# Editing a minibinder against a DUF6714 family protein

The target was a DUF6714 family protein from Burkholderia multivorans.

Target sequence: MKIDFSVFDNHFFPSGEPIGYGGGIEPRDVEDFFRRRRRFDVTLGDLNNVYEHDPSACLEFMLPRAFAFFLPAFMQISILDYEEADVISDTVVYRLCDMAKGRADDNLSAVLSSYTHEQLEVIPNFFGNEQNRMETLQSRFGF

Starting binder: MKRAERIFEKAKKRLASLKKLIKGDNKDPEEIRRTIKIILDFLEAVLNYDSDFKSEVEKILKEVKEAI

All structures here were computer models of binder and target together, so every binding outcome is a prediction, not a measurement.

## The flanks of the site

Step 1, L21→Y/N48→M, ranked worse than the starting design. In helix 1, Y21 gave up the leucine's faint contact with target I25, while M48 in helix 2 only grazed target D90, Y94, M134 and F143. Neither larger side chain found a firm seat, and the start remained the working design.

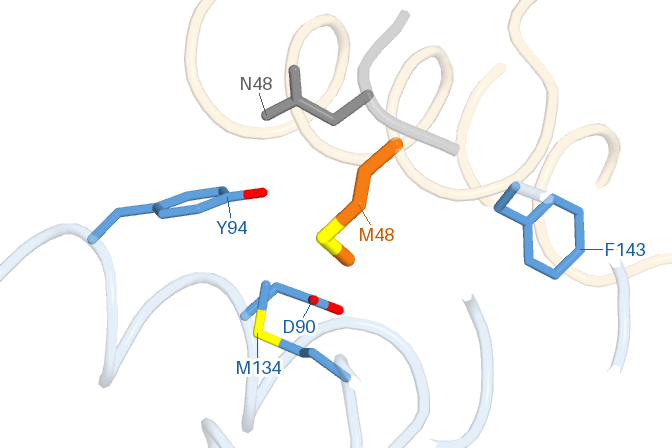
N48→M beside target D90, Y94, M134 and F143, with the old side chain gray, the new one orange and target residues blue. In every panel, a dashed line is a polar contact in that particular model; the text counts only contacts that most of the models share.

With R6→I/K37→E in step 2, the modelled interaction got weaker. Binder R6 had formed a salt bridge with target D86, which isoleucine could not replace. K37 had bridged to target E60 and D98, whereas E37 paired with target R95 but sat near the like charges of E60 and D105. Removing positive charge from this acidic surface probably hurt, and both edits were dropped.

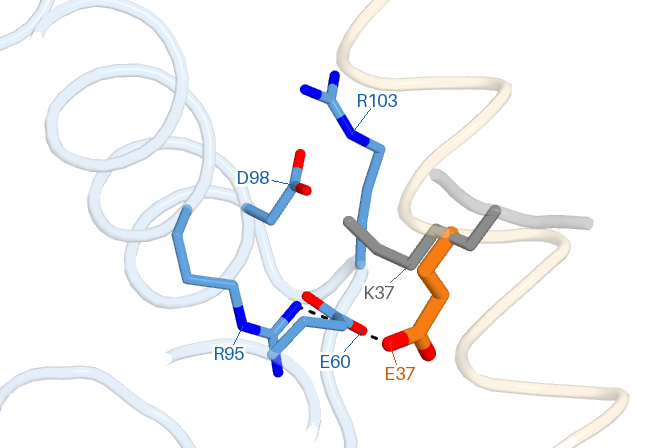
K37→E with target E60, R95, D98 and R103.

## The target's Y94 patch and glycine-rich loop

Step 3 introduced G24→M/E44→R and ranked better. In helix 2, E44 had only brushed target Y94. R44 packed against that ring and formed a salt bridge with target D98, despite the nearby positive charge of target R103. In the binder's loop, M24 reached target I25, where glycine had made no lasting contact. Either edit could have supplied the gain, and both entered the working design.

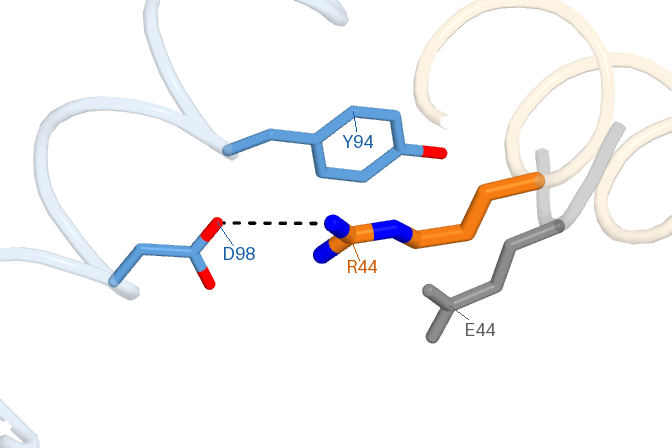
E44→R with target Y94 and D98.

E30→R/I38→V, in step 4, left the ranking essentially unchanged. Binder R30 packed against target Y21 as the glutamate had, and added a hydrogen bond through its own backbone. The smaller V38 kept the isoleucine's contacts with target A57, E60 and F61. Meanwhile, binder D28 lost its hold on target G24. The working design stayed as it was.

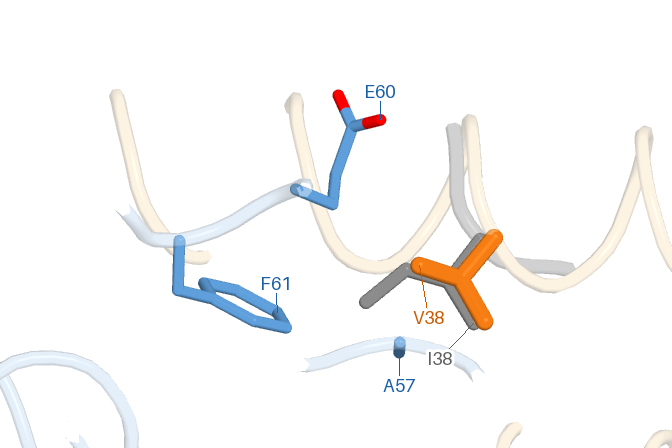
I38→V with target A57, E60 and F61.

Step 5, D28→K/E31→Y/R34→F, was computed to be unfavorable. Binder D28 and E31 had hydrogen-bonded to the target backbone at G24, I25 and E26. K28 only skimmed G24, and Y31 packed in the same area and bonded to E26 without keeping those backbone bonds. F34 preserved the arginine's packing on target Y21, E60 and F61 but lost its polar links to E60. Aromatic packing apparently did not make up for the lost bonds, and the edits were discarded.

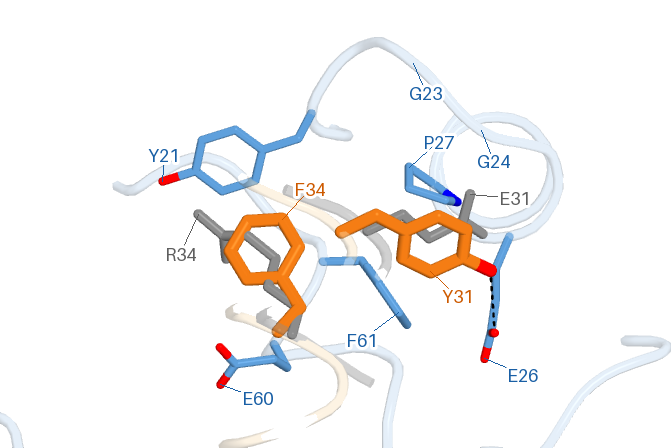
E31→Y and R34→F with target Y21, G23, G24, E26, P27, E60 and F61.

## The surface around target E60 and D90

A16→E/S17→F/K37→R made no appreciable difference to the ranking in step 6. Binder position 16 stayed clear of the target, while F17 gained packing on target I25. R37 kept the lysine's salt bridge to target E60 and added one to D105, but binder R34 lost its own bridge to E60. The gains and losses may have cancelled, and nothing was carried forward.

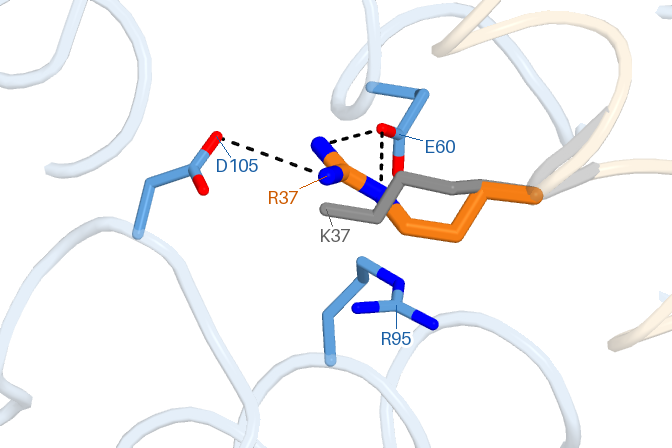
K37→R with target E60, R95 and D105.

In step 7, D41→G/F42→D/Y49→F made the modelled interaction far weaker. Binder F42 had packed against target S56, V87 and T91, whereas the small, charged D42 hardly reached T91. G41 lost most of its contact with target Y94. Without a hydroxyl, F49 could not keep the tyrosine's hydrogen bonds to target Y82 and D90. Stripping both packing and polar contacts from helix 2 likely explained the size of the drop, and the set was rejected.

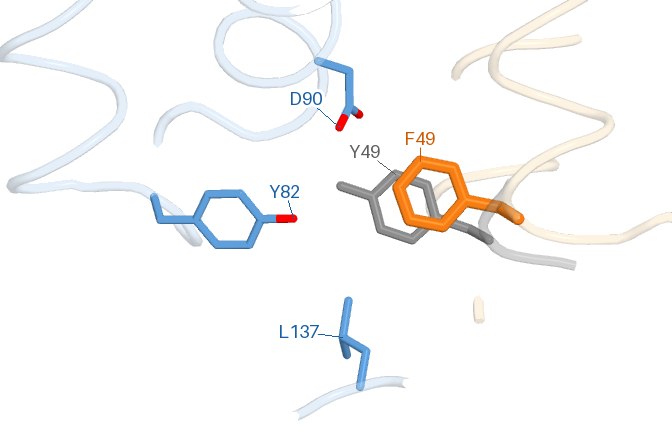
Y49→F with target Y82, D90 and L137.

Step 8 combined R3→L/K37→R/D41→E and ranked worse. Binder R3 had hydrogen-bonded to the backbone of target Y82 and D86 and formed a salt bridge with E83, while leucine merely brushed D86. R37 again reached target D105. E41 gained a bridge to target R95, but remained close to the acidic E60 and D98 and no longer packed on Y94. Since R37 had been part of a neutral set in step 6, the other edits were the likelier causes. None was kept.

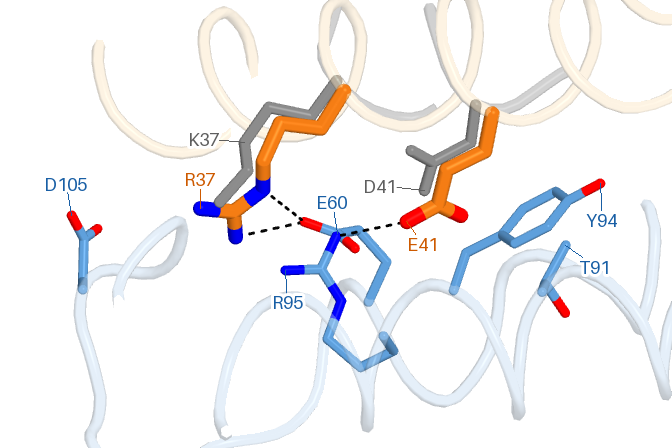
K37→R and D41→E with target E60, T91, Y94, R95 and D105.

## The two ends of the site

R3→K/E31→K proved unfavorable in the calculation for step 9. Binder K3 retained the positive charge and packed on target D86, yet lost the arginine's backbone bonds and its bridge to target E83. K31 removed a like-charge pairing with target E26, but also the bonds to the backbone of I25 and E26, and only grazed target Y21 and G24. Hydrogen-bond geometry seemed to matter more than charge alone. The working design was unchanged.

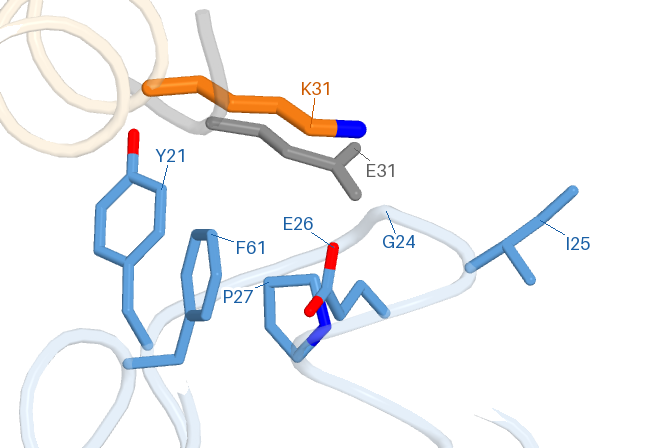
E31→K with target Y21, G24, I25, E26, P27 and F61.

Step 10, R14→N/I38→L, also ranked worse. In helix 1, N14 exchanged the arginine's salt bridge with target E26 for a hydrogen bond to target D54. L38 touched target A57, E60 and F61, just as isoleucine had. The lost bridge was the more visible cost, though leucine's different shape could not be excluded. Both edits were set aside.

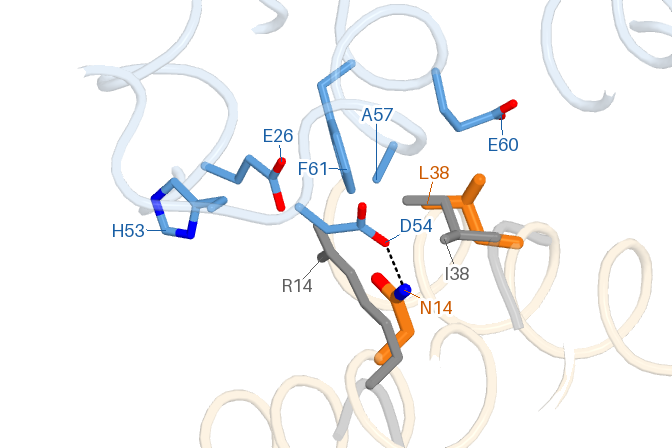
I38→L and R14→N with target E26, H53, D54, A57, E60 and F61.

## The middle of helix 2 and the binder's loop

With R34→G/D41→Y/F53→L in step 11, the modelled interaction grew stronger. Binder D41 had held a negative charge near target E60 and D98. Y41 removed that repulsion and packed against target E60, T91, Y94 and R95. G34 surrendered the arginine's salt bridge and most of its packing, while position 53 made no stable target contact before or after. Binder D28 and E30 also gained contacts with the target's glycine-rich loop.

A broad, uncharged ring at 41 was the most plausible source of the gain, consistent with the poorer results of sets containing glycine or glutamate there. It was not tested alone, and all three edits joined the working design.

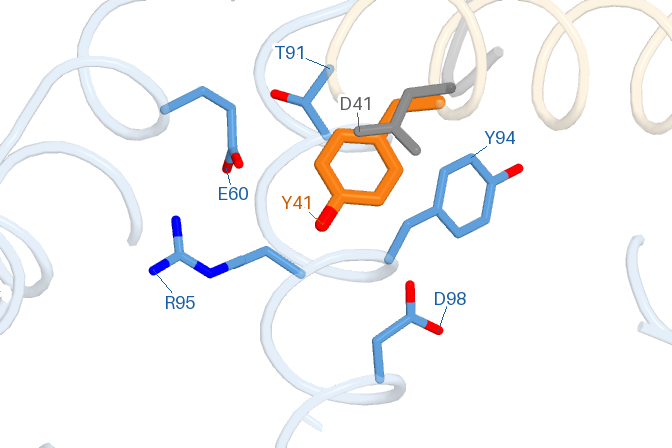
D41→Y with target E60, T91, Y94, R95 and D98.

Step 12, D28→R/E31→L/A45→Q, ranked far worse. The complex could not be modelled with confidence, so the new contacts were unknown. Binder D28 and E31 had bonded to the target backbone from G23 to E26, and the small A45 had sat against target D90 and Y94. Lost bonds or crowding at 45 could each have contributed. The edits were abandoned.

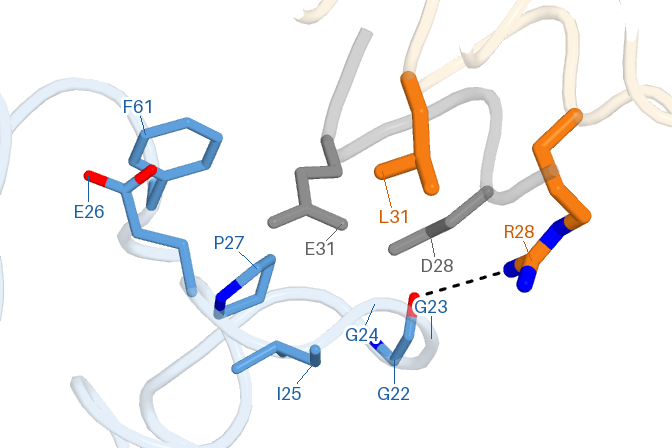
E31→L and D28→R with target G22, G23, G24, I25, E26, P27 and F61.

## Binder positions 44 and 31

The modelled interaction weakened in step 13, which made R14→K/R44→D/L47→S. Binder K14 preserved the salt bridge to target E26. D44 still packed on target Y94, but bridged to target R140 in place of D98. Position 47 had no settled contact with the target, so any effect of serine was probably on the binder's own structure. Binder D28 and E30 also lost packing on the glycine-rich loop. The set was not adopted.

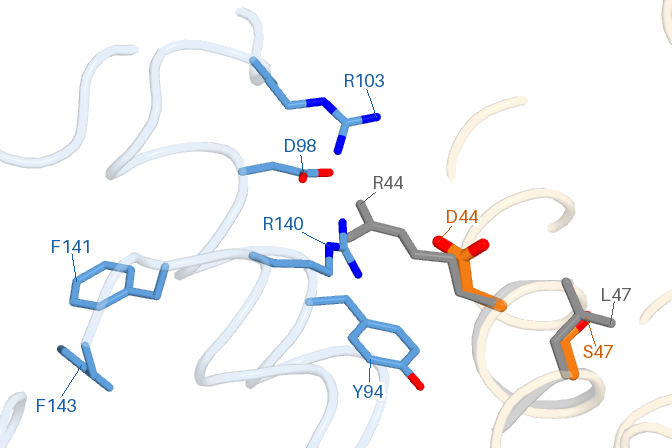
R44→D and L47→S with target Y94, D98, R103, R140, F141 and F143.

K37→G/R44→Y ranked worse in step 14. Binder K37 had by then been only loosely in touch with target E60 and D105, so glycine removed little direct contact, though it may have destabilized the helix. Y44 packed against target Y94 and F141 but could not form a salt bridge with D98. Binder Y41 picked up a hydrogen bond to D98, which apparently did not compensate. The working design was retained.

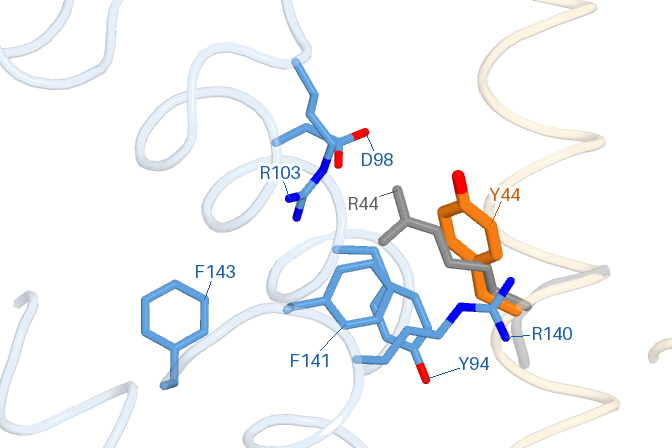
R44→Y with target Y94, D98, R103, R140, F141 and F143.

Step 15, E31→N/R44→G, was computed to be strongly unfavorable. Binder N31 lost the bonds to the backbone of target I25 and E26 and kept only a slight touch on F61. G44 bonded to target Y94 through its own backbone, but had no side chain to pack there or reach D98. Binder K37 took up a bridge to D98, while D28 and E30 lost packing on the target loop. Weakening two separate patches together probably explained the large loss, and neither edit was kept.

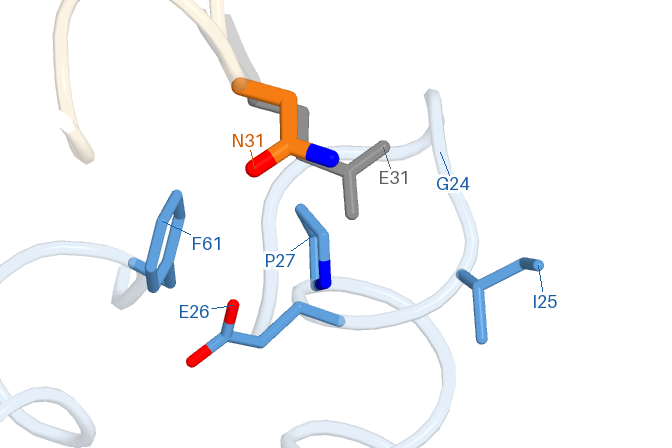
E31→N with target G24, I25, E26, P27 and F61.

In step 16, E31→Q/R44→P made the modelled interaction much weaker. Binder Q31 hydrogen-bonded to target E26 and packed on F61, but despite its similar shape did not reproduce the glutamate's backbone bonds. P44 remained against target Y94 without the bridge to D98, and proline may also have strained helix 2. These edits were discarded too.

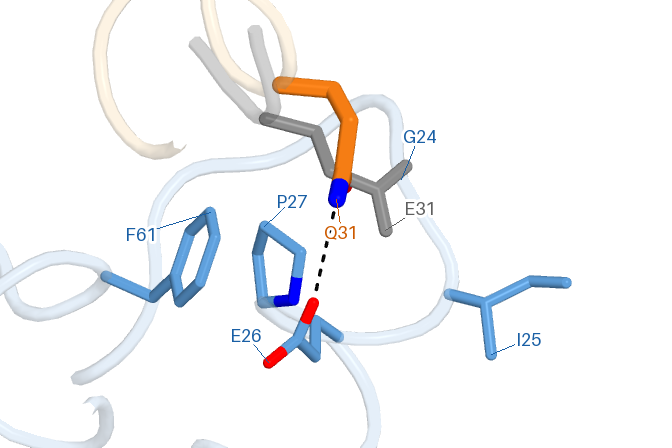
E31→Q with target G24, I25, E26, P27 and F61.

## The best design

The design from step 11 ranked best overall, ahead of the start and with a confidently predicted interface. It carried G24→M/R34→G/D41→Y/E44→R/F53→L.

Its sequence: MKRAERIFEKAKKRLASLKKLIKMDNKDPEEIRGTIKIILYFLRAVLNYDSDLKSEVEKILKEVKEAI

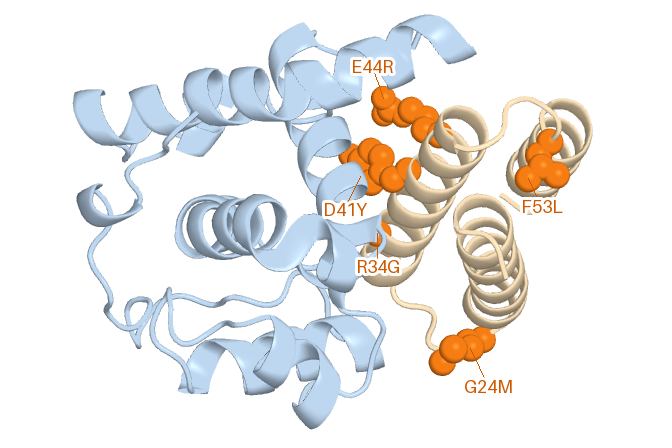
The whole final complex, with the target pale blue, the binder pale orange and the side chains that differ from the start as orange spheres.

## What the target wants from a binder

Because edits always came in groups, preferences at single positions remained inferences. In helix 2, the predictions favored aromatic packing, with binder Y41 against target E60, T91, Y94 and R95, and F42 against S56, V87 and T91. Around these they favored isoleucine or valine at 38, the small A45, and Y49 with its hydroxyl bonded to target Y82 and D90. At 44 they favored arginine, which could both lie on target Y94 and pair with D98.

At the target's glycine-rich loop, they favored binder D28 and E31 as hydrogen-bond partners for the backbone. Every set that replaced E31 ranked worse, even though the glutamate sat close to target E26. Along helix 1, they favored positive side chains facing target acids: R3 with E83, R6 with D86, K10 with D54 and D86, and R14 with E26.

The predictions argued against an acid at binder positions 37, 41, 42 or 44, against glycine or proline at 44, and against trading the backbone bonds of D28 and E31 for bulk or an apparently better charge match.